# Designing a minibinder against a DUF6924 domain: a residue-by-residue review

The target was a DUF6924 domain-containing protein from *Micromonospora*, and its chosen site posed a mixed chemical problem. Greasy side chains lay close to acids, amides and exposed backbone, on a surface built partly from helices and partly from loops. A binder therefore had to bury nonpolar surface without stranding the polar groups around it. The structures and the binding effects described here were all computed; none was measured in a laboratory.

Target sequence: MWLAGGHGCRGTVGPGGENRRHVPLPRPHDLTSLVLRTDFTDDTAWDRLKAAIDSADDVSGATYVSDPAYAGVSIQTLVDIDAAANERDRVCYLFLADATTMTDDEQRLLAVDLWGEPGRTFRMPPHAYAEVSANLATANMSFEEFADAADQSGTYRGLADG

Starting binder, an 85-residue minibinder: MSLQEKINEVASFLRKVEKPFEKPEFIIDFLEEIAGNPELLLKALKLLRIQYVKIFLSGNPSEEIEEVIEKLEELIEEVEEEIEE

On the target, Leu31, Val59, Ala134 and Ala137 supplied nonpolar surface, while Asp30, Glu131, Asn135, Thr138 and Asn140 supplied polar groups. His7 and the first few residues of the chain lined one edge. The binder met this surface mainly with its second and third helices and the loop before the second. In the starting pose, binder Leu47 sat in the middle of the nonpolar patch, binder Lys43 hydrogen-bonded to the target backbone at Asp30 and Ser60, and binder Gln51 hydrogen-bonded to target Asn135.

## 1. Phe30→Tyr + Ala44→Leu

This mutant changed one residue on helix 2 and one on helix 3. Together the replacements were predicted to be severely harmful, and the starting design remained the current lead. Phe30 had rested against target His7, Leu31 and Thr138, while Ala44 only grazed Leu31 and Thr138. With Tyr30 and Leu44 in place, the model no longer gave a trustworthy placement of the binder, so no new contacts can be read. One plausible reason is that both side chains were larger than those they replaced, at a closely packed spot. The pair was not separated, so neither can be blamed alone.

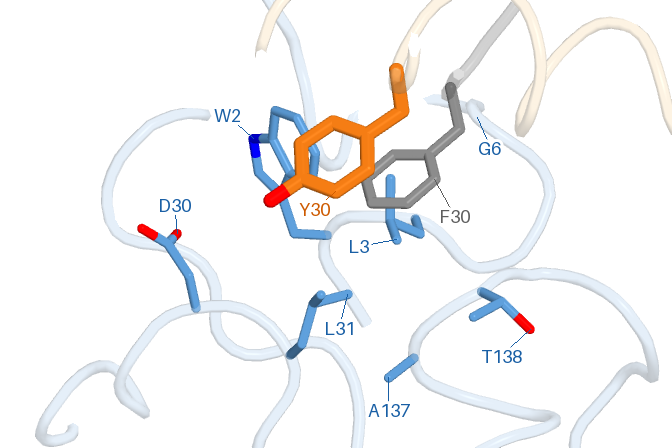
Phe30→Tyr on the binder, with the old side chain in gray, the new one in orange and target residues, including Leu31, Ala137 and Thr138, in blue. Each close-up shows one of several predicted models, with close polar atoms joined by dashes; only those that persist from model to model count as bonds in the text.

## 2. Phe26→Val

Phe26, also on helix 2, was replaced by a smaller nonpolar residue. The mutant was predicted to be harmless, with no real change, and the current lead stayed as it was. Phe26 had made only slight contact with target Ala139, and Val26 did much the same. Elsewhere, binder Phe30 picked up a contact with target Arg10. Since the aromatic ring had little to hold here, trimming it probably cost little.

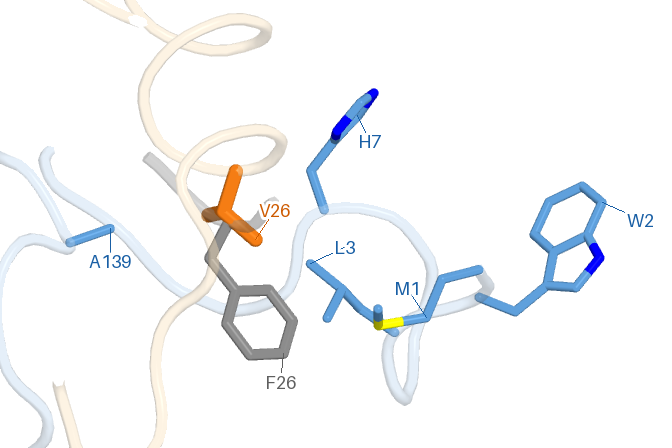
Phe26→Val on the binder, near target Trp2, His7 and Ala139.

## 3. Glu33→Thr

Here an acid on helix 2 gave way to a small, uncharged polar residue. The replacement was predicted to be harmless, and it was not carried forward. Glu33 had lightly touched target His7; Thr33 instead lightly touched target Met1 and Leu3. One marginal contact was exchanged for another, which probably explains the flat result.

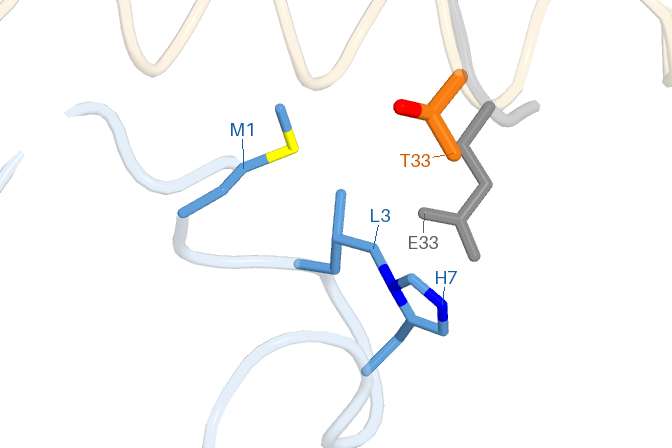
Glu33→Thr on the binder, near target Met1, Leu3 and His7.

## 4. Phe13→Ala

This mutant removed a large aromatic side chain from helix 1. It was predicted to be helpful and became the current lead, so Ala13 was carried into everything that followed. Neither Phe13 nor Ala13 made any lasting contact with the target. The contacts therefore do not explain the gain. Any benefit would have to be indirect, and nothing in the pose shows how.

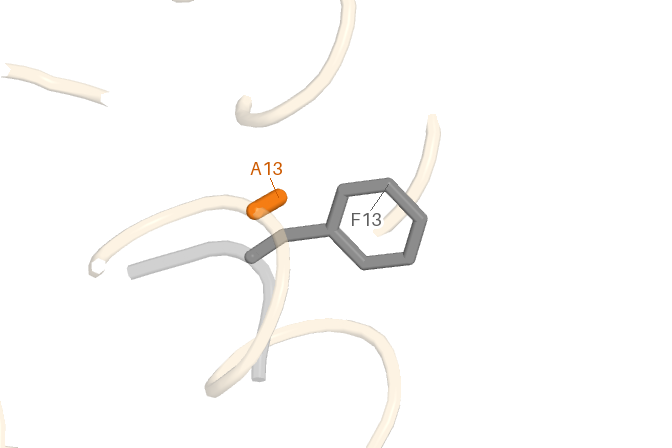
Phe13→Ala on helix 1 of the binder, with no target residue close enough to be drawn.

## 5. Leu47→Ala

Leu47, on helix 3, was cut back to a single methyl group. The mutant was predicted to be severely harmful, and the current lead was kept. Leu47 had been surrounded by target Leu31, Val59, Ser60, Ala134 and Thr138. With Ala47, the model could not place the binder reliably. The likely reason is lost size: alanine is too small to fill the space that leucine occupied among those residues.

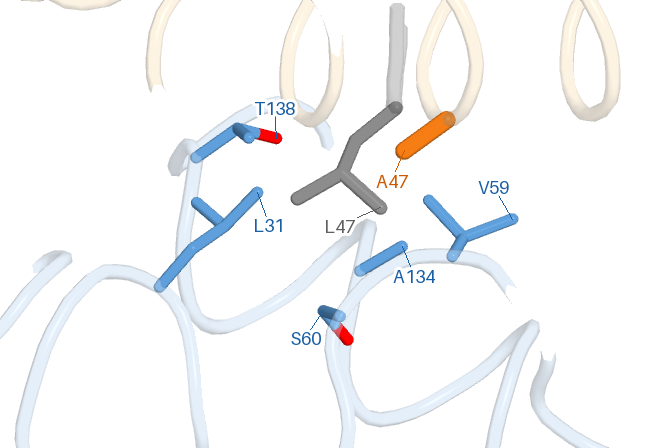
Leu47→Ala on the binder, near target Leu31, Val59, Ser60, Ala134 and Thr138.

## 6. Lys6→His + Phe30→Leu

One replacement fell on helix 1 and the other returned to position 30 on helix 2. The pair was predicted to be helpful, and both changes entered the new current lead. Neither Lys6 nor His6 had a lasting target contact. Leu30 kept the contacts with target Leu31 and Thr138 but gave up the one with His7, and binder Phe26 lost its contact with target Trp2. Leucine, being nonpolar, may simply suit the greasy side of Leu31. Even so, fewer contacts do not account for a gain, and the two replacements were never tested apart.

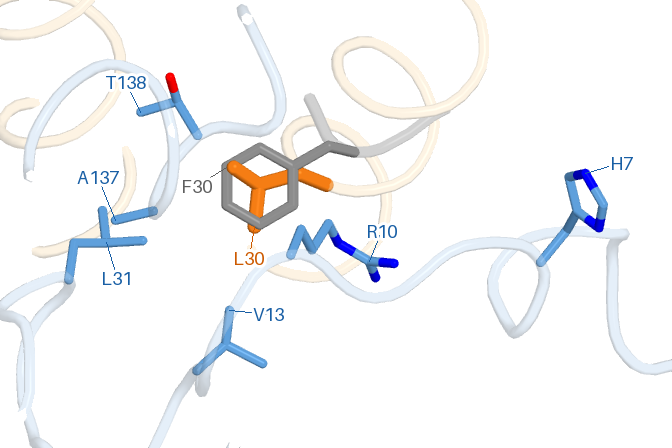
Phe30→Leu on the binder, near target His7, Leu31, Ala137 and Thr138.

## 7. Phe21→Lys + Leu40→Trp

This mutant placed a positive charge in the loop before helix 2 and a large aromatic ring at the start of helix 3. It was predicted to be harmful, so the current lead did not change. Phe21 had lain against target Glu144 and Glu145; Lys21 formed a salt bridge with Glu144 and stayed against Glu145. Leu40 had covered target Asp30 and Leu31, whereas Trp40 reached Val13 and hydrogen-bonded to Asp30. Binder Glu22 also gained a contact with target Asn140. The loss of nonpolar contact with Leu31 may have outweighed these gains, but the paired changes leave that open.

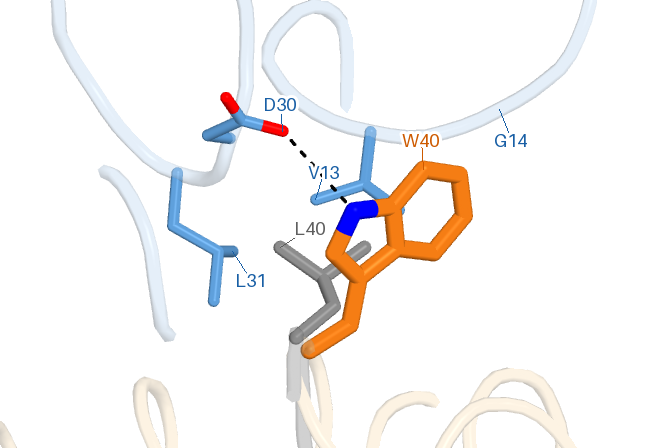
Leu40→Trp on the binder, near target Val13, Gly14, Asp30 and Leu31.

## 8. Phe26→Arg

Position 26 was revisited, this time with a long, positively charged side chain. The replacement was predicted to be harmless, and the lead again kept Phe26. In that lead Phe26 touched target His7; Arg26 lay against Ala139 instead. Swapping one modest contact for another probably left the balance unchanged, and arginine's charge found no acidic partner here.

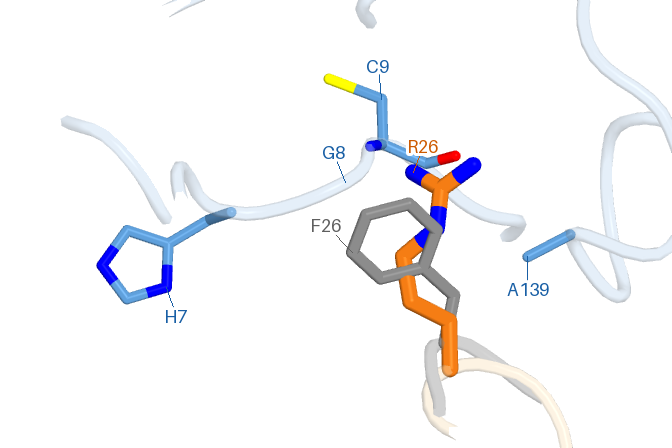
Phe26→Arg on the binder, near target His7, Gly8, Cys9 and Ala139.

## 9. Phe26→Asn

The same position then received a short, polar amide. This too was predicted to be neutral, and the current lead stood. Asn26 made only faint contact with target His7 and Ala139, where Phe26 had rested more firmly on His7. Further away, binder Glu22 gained target Asn140 while binder Ile50 lost Val59. With a valine, an arginine and now an asparagine all tolerated, this edge of the interface seems to ask little of the side chain.

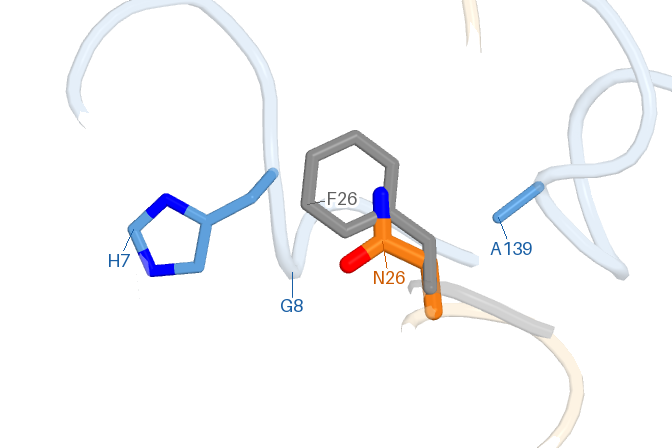
Phe26→Asn on the binder, near target His7, Gly8 and Ala139.

## 10. Ile27→Thr

Beside it on helix 2, a branched nonpolar residue was exchanged for one of similar shape that carries a hydroxyl. The mutant was predicted to be helpful and became the current lead. Ile27 had lain against target Asn140, a polar partner for a greasy side chain. The side chain of Thr27 instead hydrogen-bonded to the target backbone at Thr138 and Ala139. This likely helped because threonine could satisfy polar backbone groups that isoleucine could not.

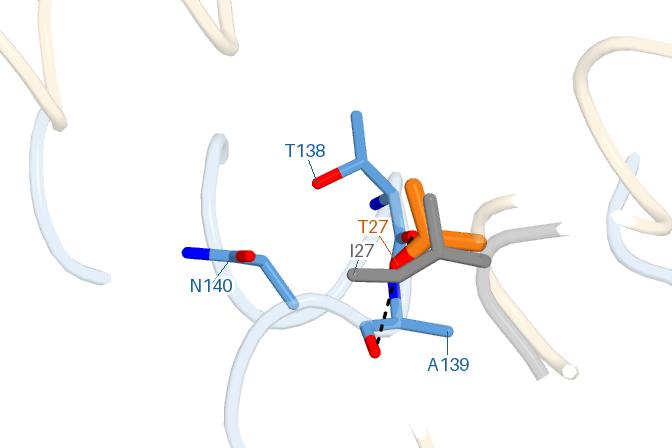
Ile27→Thr on the binder, near target Thr138, Ala139 and Asn140.

## 11. Gln51→Met

On helix 3, an amide was replaced by a nonpolar side chain of similar length. The change was predicted to be harmful, and Gln51 was retained. Gln51 had touched target Glu131, Ala134 and Asn135 and hydrogen-bonded to Asn135. Met51 kept Ala134 and Asn135 and added Asn140, but lost Glu131 and the hydrogen bond. Length was preserved and polarity was not, so the missing hydrogen bond is the likeliest cause.

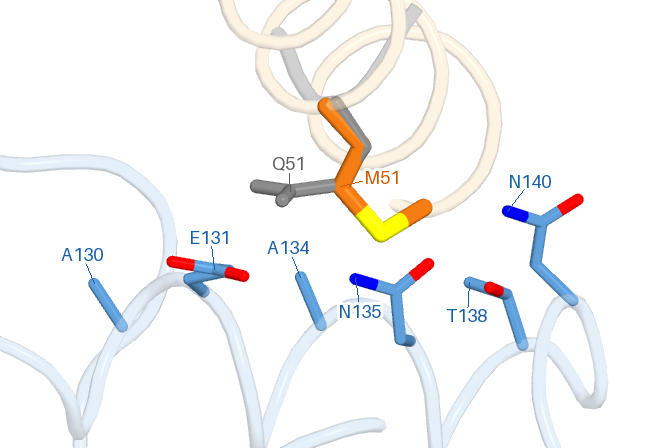
Gln51→Met on the binder, near target Glu131, Ala134, Asn135 and Asn140.

## 12. Lys23→Glu + Phe26→Gly

This mutant reversed a charge in the loop and stripped position 26 of its side chain. The pair was predicted to be harmless overall, and the current lead was unchanged. Lys23 had just reached target Ala139; Glu23 sat near target Glu145, an unfavorable pairing of like charges. Phe26 had rested on target His7 and Gly8, while Gly26 made only traces of contact with Trp2 and Ala139. Both sites probably contribute little, although opposing effects could also have cancelled.

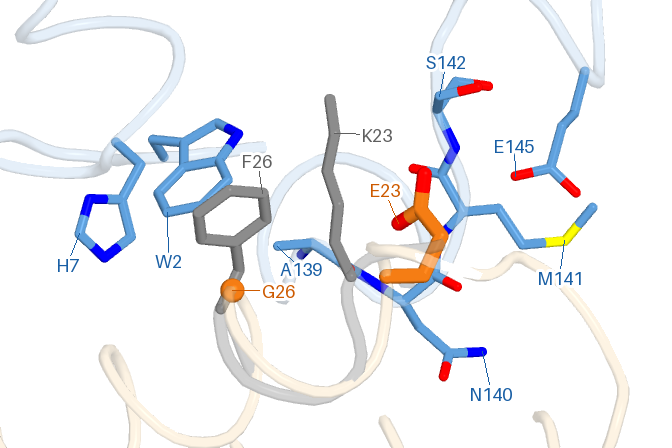
Lys23→Glu and Phe26→Gly on the binder, near target His7, Ala139, Asn140 and Glu145.

## 13. Leu47→Tyr

Position 47 was tried again, now with a larger aromatic residue bearing a hydroxyl. The prediction was severely harmful, and Leu47 stayed. In the current lead it lay among target Val59, Ser60, Ala134 and Thr138. With Tyr47, the binder again had no dependable placement. Tyrosine is probably too bulky for a space that leucine fills, just as alanine appeared too small.

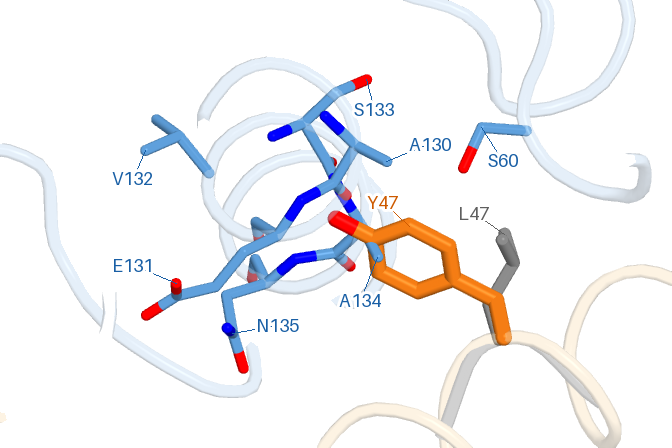
Leu47→Tyr on the binder, laid onto the earlier design's pose, near target Ser60, Glu131, Ala134 and Asn135.

## 14. Ala44→Lys + Tyr52→His

Two helix 3 positions changed together. The mutant was predicted to be severely harmful, and neither replacement was kept. Ala44 had brushed target Leu31 and Thr138, while Tyr52 had both hydrogen-bonded to and lain against Asn140. Neither new side chain could be placed with confidence. A long, charged lysine next to Leu31 is a plausible source of trouble, but the loss of Tyr52 could equally have contributed.

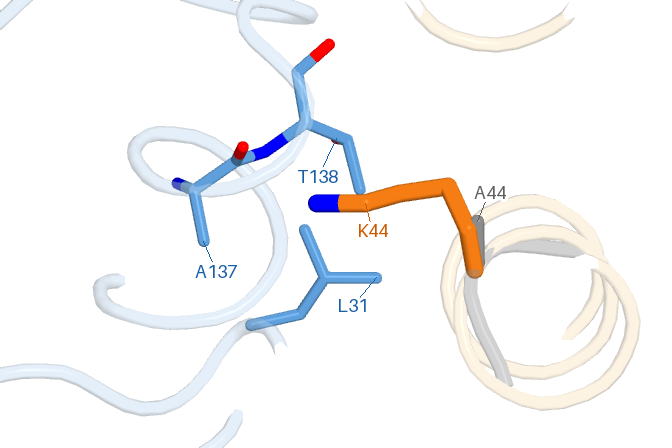
Ala44→Lys on the binder, laid onto the earlier design's pose, near target Leu31, Ala137 and Thr138.

## 15. Glu33→Val

Finally, position 33 exchanged its acid for a nonpolar residue. The mutant was predicted to be harmless, with no meaningful shift from the current lead. Glu33 had lightly touched target Met1 and Leu3; Val33 lay against Trp2. Binder Lys19 also gained a hydrogen bond to target Asn140, and binder Phe21 a contact with Glu145. The contacts look slightly richer, yet they do not explain why the prediction stayed level.

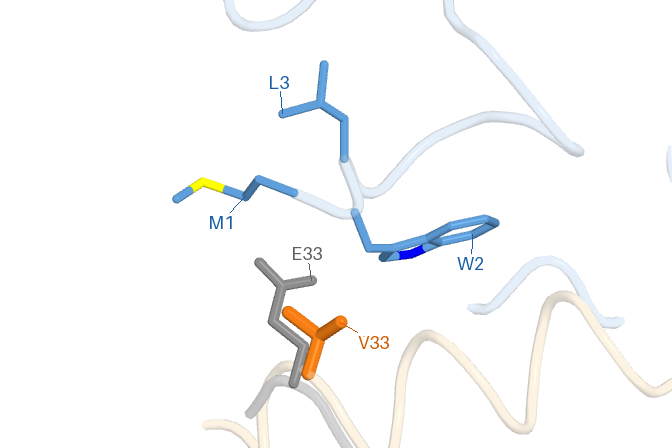
Glu33→Val on the binder, near target Met1, Trp2 and Leu3.

## The best design

The best design was the Ile27→Thr mutant, which also carried Phe13→Ala, Lys6→His and Phe30→Leu. It was predicted to be far better than the starting binder, with a confidently modelled interface.

Final binder sequence: MSLQEHINEVASALRKVEKPFEKPEFTIDLLEEIAGNPELLLKALKLLRIQYVKIFLSGNPSEEIEEVIEKLEELIEEVEEEIEE

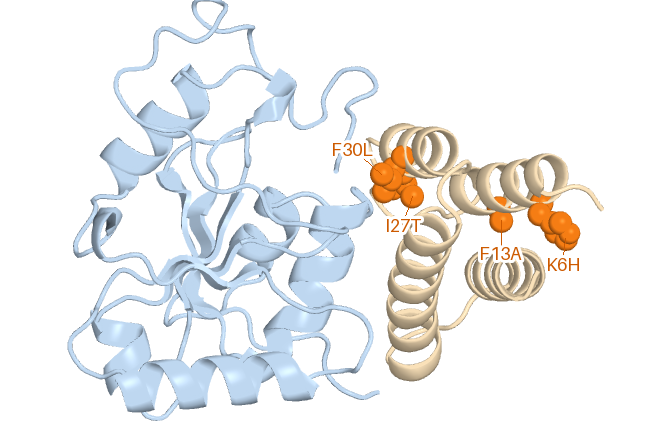
The whole final complex, with the target in pale blue, the binder in pale orange and the side chains that differ from the start shown as orange spheres.

## What this target wants from a binder

The predictions favor a helix 3 that combines a snug nonpolar center with polar contacts around it. Position 47 should stay leucine: alanine and tyrosine both failed badly, which points to a space with strict limits on size. Position 51 favors glutamine, whose hydrogen bond to target Asn135 methionine could not replace.

On helix 2, threonine is favored at position 27, where it can hydrogen-bond to the target backbone at Thr138 and Ala139. Leucine at position 30 belongs to the best design, but its benefit was never separated from that of His6. Leucine at position 40 is the safer choice against Asp30 and Leu31, with the caution that tryptophan was tried only alongside Lys21.

Bulk or charge at position 44 is best avoided, though both attempts there came with a second change. Lys43 and Tyr52 make hydrogen bonds worth preserving in the model; Lys43 was never varied, and Tyr52 only in company. Positions 26 and 33 tolerated varied chemistry, so they offer freedom to adjust other properties rather than an obvious route to stronger predicted binding. The gain from Ala13, far from any target contact, is a reminder that the visible interface does not explain everything.